# Interface substitutions in a minibinder against an AAA+ ATPase domain

The target was a bacterial AAA+ ATPase domain-containing protein, and the sequence used may represent a single domain of it.

Target sequence: MINRAIFQNLKNDLLHSNKIIVLYGARQTGKTTLADQIISSFEGRVLKINADELKYIDVFSSRDFNKMSLLVDGQDLLFIDEAQRIPDIGINLKILQDALPELKILVTGSSFFDLAGKISEPLTGRTITYTLYPFSLTEIRAQKSIFEI

Starting binder, 74 residues: QSKYEAAAQLTDEELDEFERVLKEDMAESYRQYQRHLREKGSVSPELLEKFRQFMQTHQDWIKAIREVRRRRAQ

The site comprised a short target helix bearing F112 and F113, a loop bearing Y133, P134 and F135, and a strand and loop running from Y24 to Q28. The starting binder met these surfaces mainly through its second and third helices. Below, target residues are always labelled as such, and all other residues belong to the binder.

All structures and binding changes were computational predictions, and none was measured in the laboratory. Each variant was built from, and compared with, the best design so far, called the baseline.

## The loop before helix 3 and the helices flanking it

With V43->I in place, predicted binding stayed about level. V43, in the loop between helices 2 and 3, rested against target F113, and isoleucine did the same, so the extra carbon appeared to be tolerated without benefit. A close approach between the like charges of E46 and target E121 also disappeared. The starting design remained the baseline.

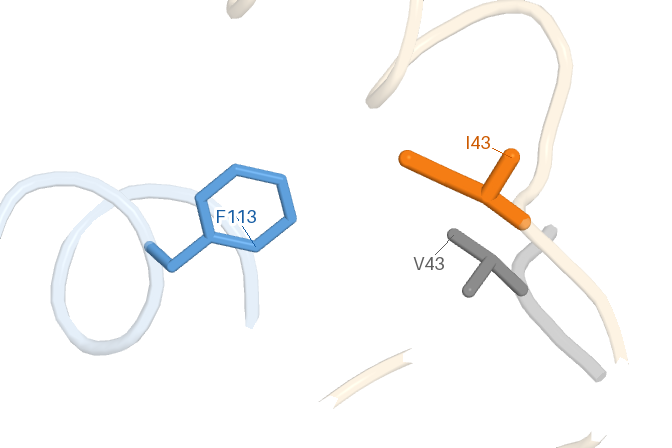
V43->I beside target F113, with the old side chain in gray, the new one in orange and the target in blue. The close-ups each come from a single predicted structure, whose polar contacts are dashed; the discussion ignores those that don't recur across predictions.

Computationally, the binder carrying E14->F + E17->Y + V21->Q + K50->T bound far less favorably than the baseline. In helix 2, E14 and E17 had lain against target F135 and V21 against target P134, while K50 in helix 3 had only grazed the target. The variant could not be placed reliably on the target, so there were no new contacts to explain the loss, and it was discarded.

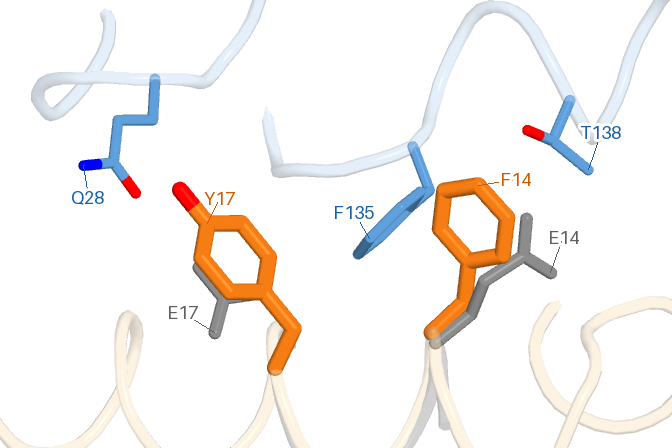
E14->F and E17->Y, laid onto the earlier design's pose, with target Q28, F135 and T138.

A6->Q + E46->L amounted to a predicted gain for binding and became the baseline. Position 6 in helix 1 made no lasting contact before or after. In helix 3, leucine packed against target E121 where E46 had brought a like charge close to it, and K50 settled against target S120. Exchanging repulsion for packing was a plausible cause, although the substitutions were not separated and the V43->I variant had lost the same repulsion without improving.

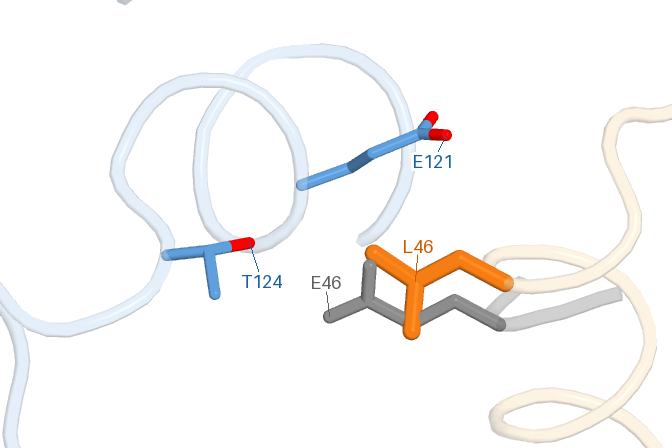
E46->L with target E121 and T124.

## Around target F112 and F113

The Q32->R + W61->M form of the binder was predicted to grip the target about as tightly as the baseline, and was not kept. In helix 2, Q32 had hydrogen bonded to target S111 and the backbone of target F113. Arginine gave up those bonds, stayed against target F113 and formed a salt bridge with target D114. In helix 3, methionine lost the contact of W61 with target Y133. The effects may have cancelled, or each may have been small.

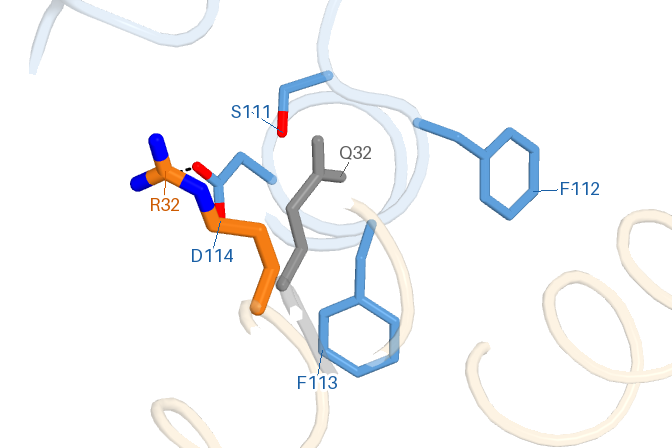
Q32->R with target S111, F112, F113 and D114.

The next change was F51->A + F54->Q, and its modelled effect was a looser hold on the target. Both positions lay in helix 3. Alanine still touched target F113, while glutamine kept the contact with target F112 but lost that with target Y24. Removing two aromatic rings probably reduced the buried nonpolar surface, and a new contact between L22 and target Y133 did not make up the loss. The baseline was retained.

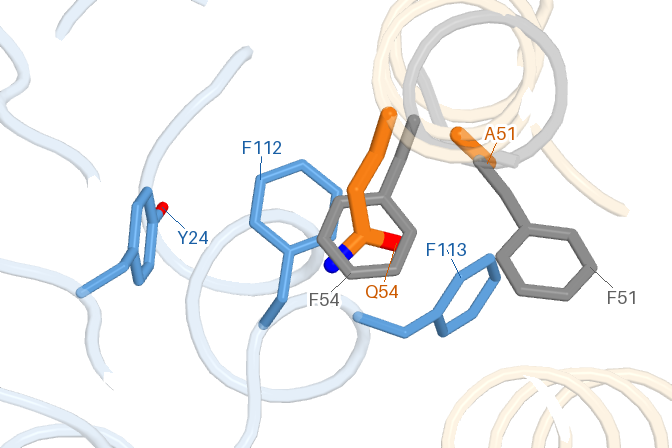
F54->Q and F51->A with target Y24, F112 and F113.

With S29->M + F54->L in place, predicted binding fell sharply, and the variant was dropped. S29 in helix 2 had only brushed target F112 and F113, whereas F54 had spanned target Y24 and F112. No dependable bound structure was obtained. Crowding by methionine and loss of the ring at position 54 were both possible causes, but could not be distinguished.

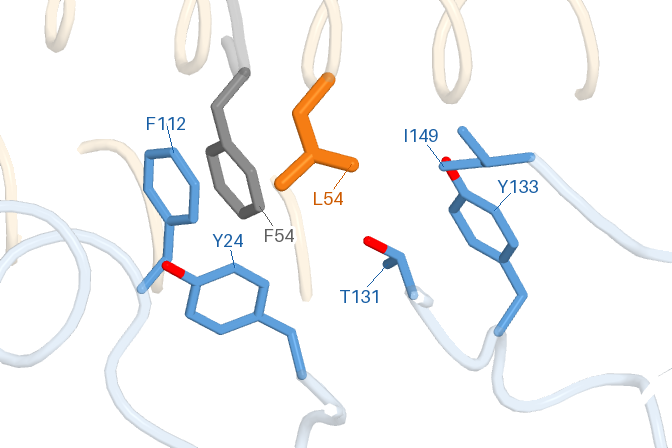
F54->L with target Y24, F112, T131, Y133 and I149.

In the computation, the binder carrying Y33->M bound more favorably than the baseline and replaced it. This helix 2 position packed against target F113 with either residue, so the contacts alone did not explain the gain. A flexible, nonpolar methionine may have fitted the target ring better than a rigid tyrosine.

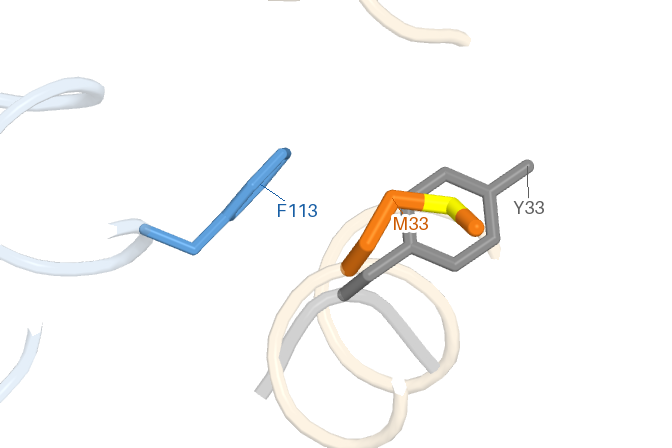
Y33->M with target F113.

## The target F135 loop and the F113 helix

E14->Q registered as a predicted loss for binding and was not adopted. In this baseline E14 had no persistent contact, and glutamine gained one with target F135. Farther along the interface, however, Q32 lost its packing and backbone hydrogen bond with target D114, and L46 lost contact with target S120. Those distant losses may have outweighed the local gain.

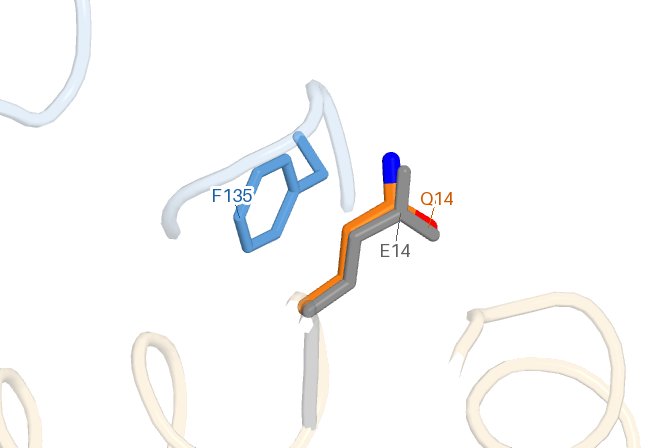
E14->Q with target F135, the old binder laid onto the new pose.

The E14->Q + Q32->A + K50->A + F51->Q form gripped the target more tightly in the prediction, and all four substitutions entered the baseline. Q14 again reached target F135. A32 stayed against target F113 but gave up the other contacts of Q32, including its hydrogen bonds. K50 had touched target S120, E148 and I149, whereas A50 lay against the nonpolar target F112, I146 and F147. Q51 kept the contact with target F113, and L46 moved off target E121.

Smaller side chains may have allowed closer nonpolar packing, but no single substitution could be credited. Notably, a substitution that had been unfavorable alone, E14->Q, was carried forward within a favorable combination.

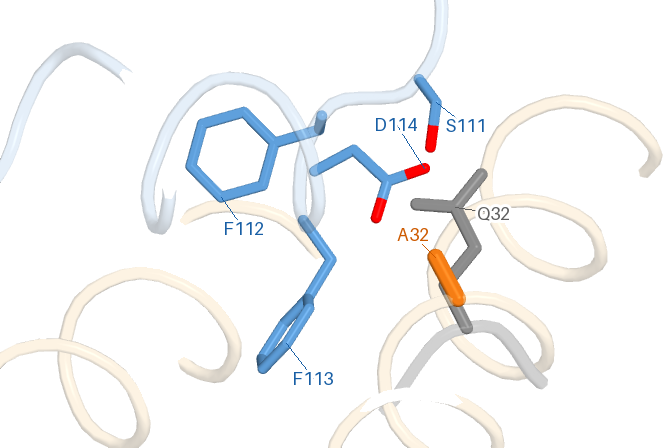
Q32->A with target S111, F112, F113 and D114.

For V43->F, the computed effect on the binder's hold was a loosening, so valine was kept. Both residues contacted target F113, which left the loss without a direct explanation. Since isoleucine had been tolerated earlier, the phenyl ring may have exceeded the room available to this loop.

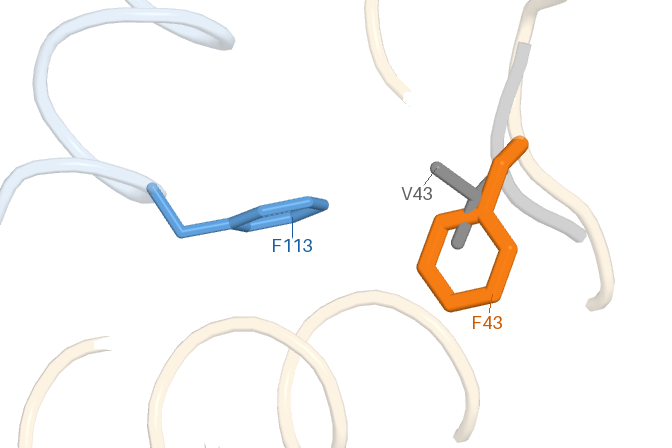
V43->F with target F113.

With F18->H + L46->G in place, modelled binding dropped steeply, and the baseline stood. F18 in helix 2 had covered target Y133, P134, F135 and L137, of which the smaller, more polar histidine kept only target P134 and F135. Glycine removed the already light contacts of L46. Q14 and E17 left target F135 and A50 left target F147, while A7, L22 and T57 made new contacts with the target loop. Poorer coverage of that loop was a likely contributor, though glycine could also have destabilized helix 3.

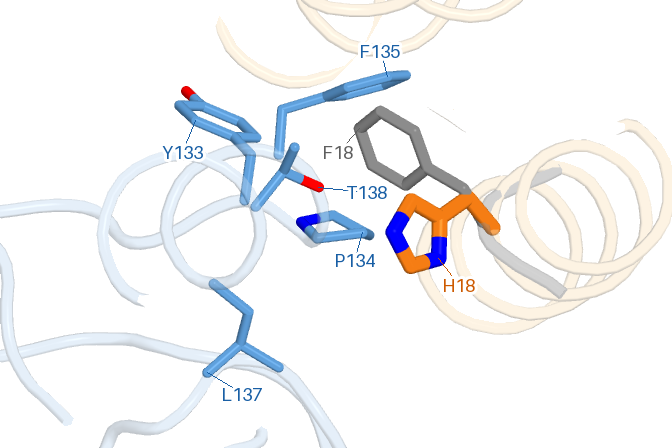
F18->H with target Y133, P134, F135, L137 and T138.

Computationally, the binder carrying V43->A compared unfavorably with the baseline and was set aside. Alanine scarcely reached target F113, against which valine had packed. Together with the isoleucine and phenylalanine variants, this suggested a preference for a medium-sized, branched side chain at position 43.

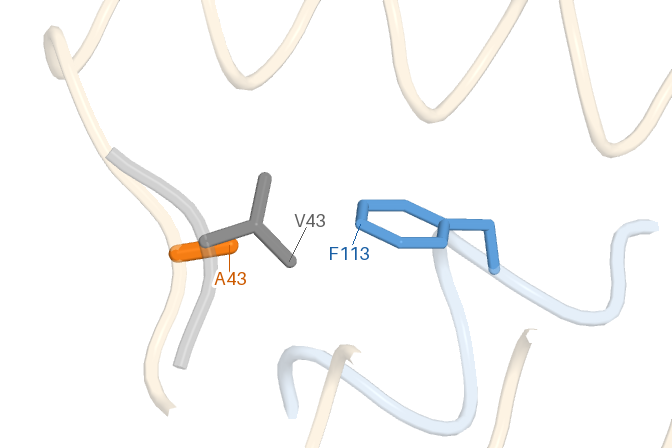
V43->A with target F113.

## Along target Y24, Q28 and Y133

R20->T + L22->Y represented a large predicted loss for binding and was rejected. In helix 2, threonine lost the hydrogen bond from R20 to target Q28, while tyrosine kept the contact of L22 with target Y133 and added target P134. The binder shifted on the target. T57 and H58 met target Y133 and W61 met target F135, but Q14 and E17 left target F135 and F18 left target Y133. The new contacts apparently came at the expense of a better arrangement.

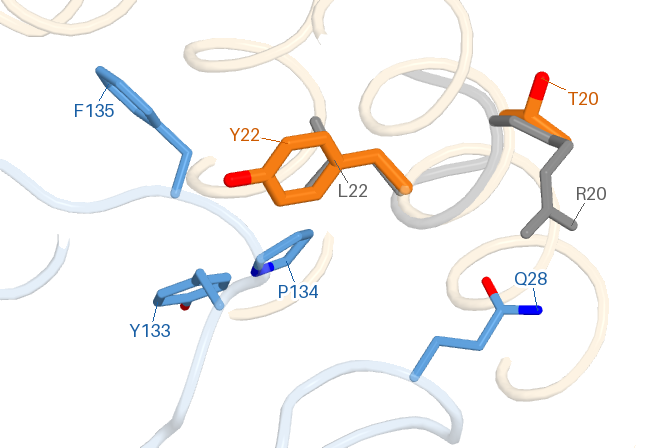
L22->Y and R20->T with target Q28, Y133, P134 and F135.

The E17->K + F54->I form was predicted to grip the target far less tightly and was not carried forward. Lysine preserved the contact with target F135 and added one with target Q28. Isoleucine remained against target F112 but no longer reached target Y24, as had happened with glutamine. This was consistent with a need for a ring at position 54, although the charge reversal at position 17 could also have contributed.

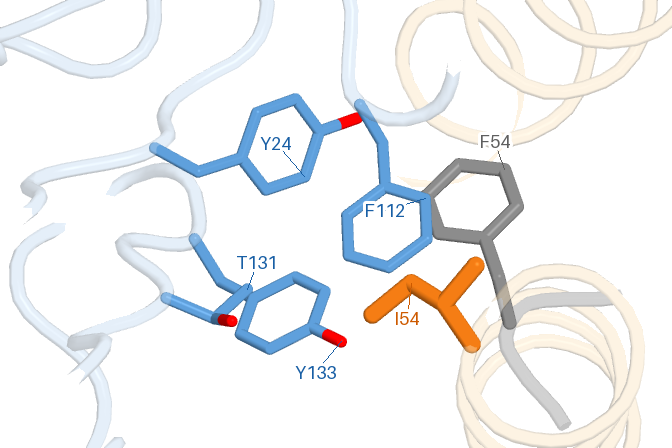
F54->I with target Y24, F112, T131 and Y133.

## Helix 3 opposite target F112

The change Q14->E + E28->Q + A50->Y + W61->Y gave a looser modelled hold, leaving the baseline unchanged. Position 14 stayed against target F135, and position 28 in helix 2 remained marginal. Y50 kept target F112 and gained target S120 but lost target I146 and F147. Y61 kept target Y133, now also touched by T57 and H58, but lost target L137. The forfeited nonpolar contacts offered a possible explanation, without identifying which substitution mattered.

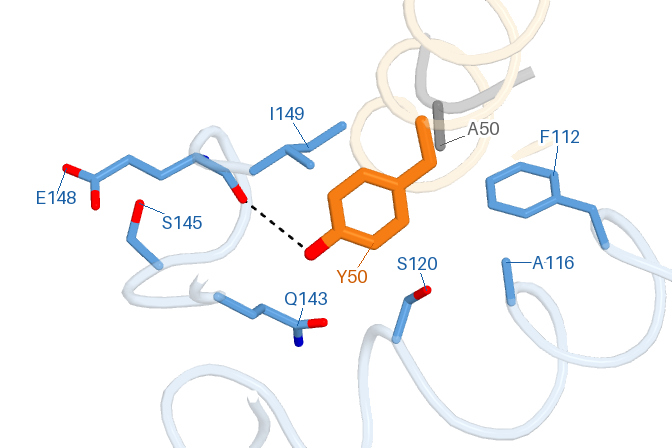
A50->Y with target F112, A116, S120, Q143, S145, E148 and I149.

With Q51->L in place, predicted binding fell, and glutamine was retained. Leucine preserved the contact with target F113 and added one with target F112, so the contacts did not account for the result. A more hydrophobic side chain was not automatically favored, even beside two aromatic rings.

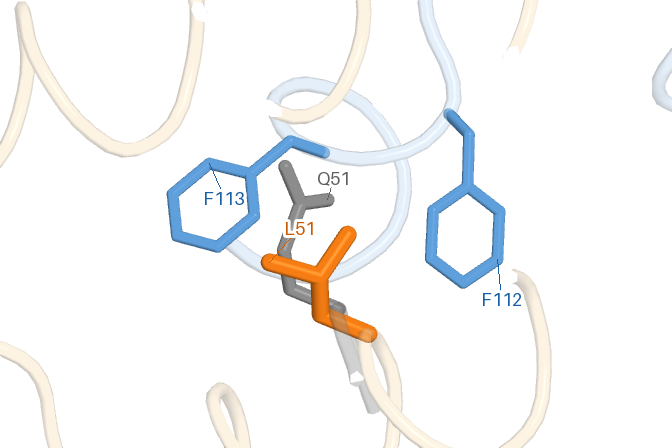
Q51->L with target F112 and F113.

## The binder's N-terminus and accompanying positions

By computation, the binder carrying Q1->M + K3->L + M33->R + E49->A bound much less favorably than the baseline and was discarded. Position 1 had no stable contact in either form. K3 in helix 1 lost its salt bridge with target E139 on becoming leucine, and alanine at position 49 in helix 3 no longer reached target I146. R33 still touched target F113 but brought a charge to that nonpolar surface. Any of these last three changes could have contributed.

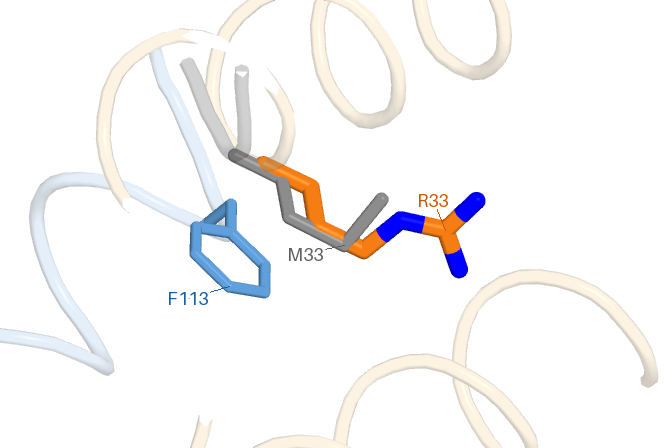
M33->R with target F113.

Q1->M + Q6->V came out as a predicted loss for binding and was not kept. The terminal residue again made no lasting contact. Q6, which had not engaged the target when introduced, lay against target T138 in this baseline, whereas valine only skimmed target L137. The lost contact, or the lower helix propensity of valine, may have been responsible.

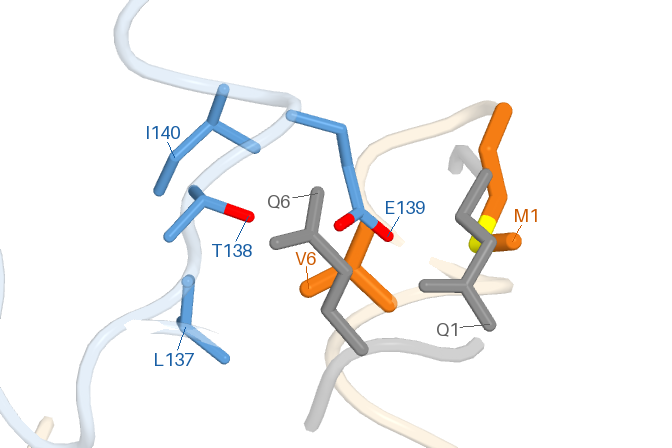
Q6->V and Q1->M with target L137, T138, E139 and I140.

## The whole interface

The best design carried A6->Q + E14->Q + Q32->A + Y33->M + E46->L + K50->A + F51->Q. It was predicted to bind far better than the starting design, and its interface was modelled with confidence.

Final binder: QSKYEQAAQLTDEQLDEFERVLKEDMAESYRAMQRHLREKGSVSPLLLEAQRQFMQTHQDWIKAIREVRRRRAQ

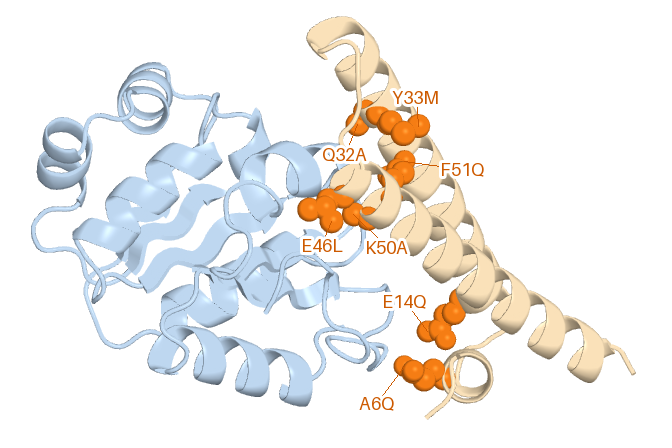
The final complex, with the target in pale blue, the binder in pale orange and the side chains that differ from the start as orange spheres.

The predictions favored a binder that covered both aromatic patches of the target with side chains of suitable size. The clearest evidence came from single substitutions around target F113, where methionine was preferred to tyrosine at position 33, valine or isoleucine suited position 43, and glutamine was preferred to leucine at position 51. Combined substitutions gave less direct support for F18 across the target Y133 to L137 loop, F54 between target Y24 and F112, small residues at positions 32 and 50, and leucine in place of glutamate at position 46.

Polar contacts accompanied this packing in the best design: salt bridges from K3 to target E139 and R35 to target D114, and hydrogen bonds that included R20 to target Q28, D25 to target Y24 and S44 to target E121. None was tested alone, but variants that removed K3 or R20 fared much worse.

The predictions argued against a very small or aromatic residue at position 43. Less directly, they argued against replacing F18 or F54, placing tyrosine at position 22 or 50, putting arginine at position 33 and exchanging Q6 for valine. They also gave no reason to pursue added contacts for their own sake, since several variants gained contacts while losing predicted binding.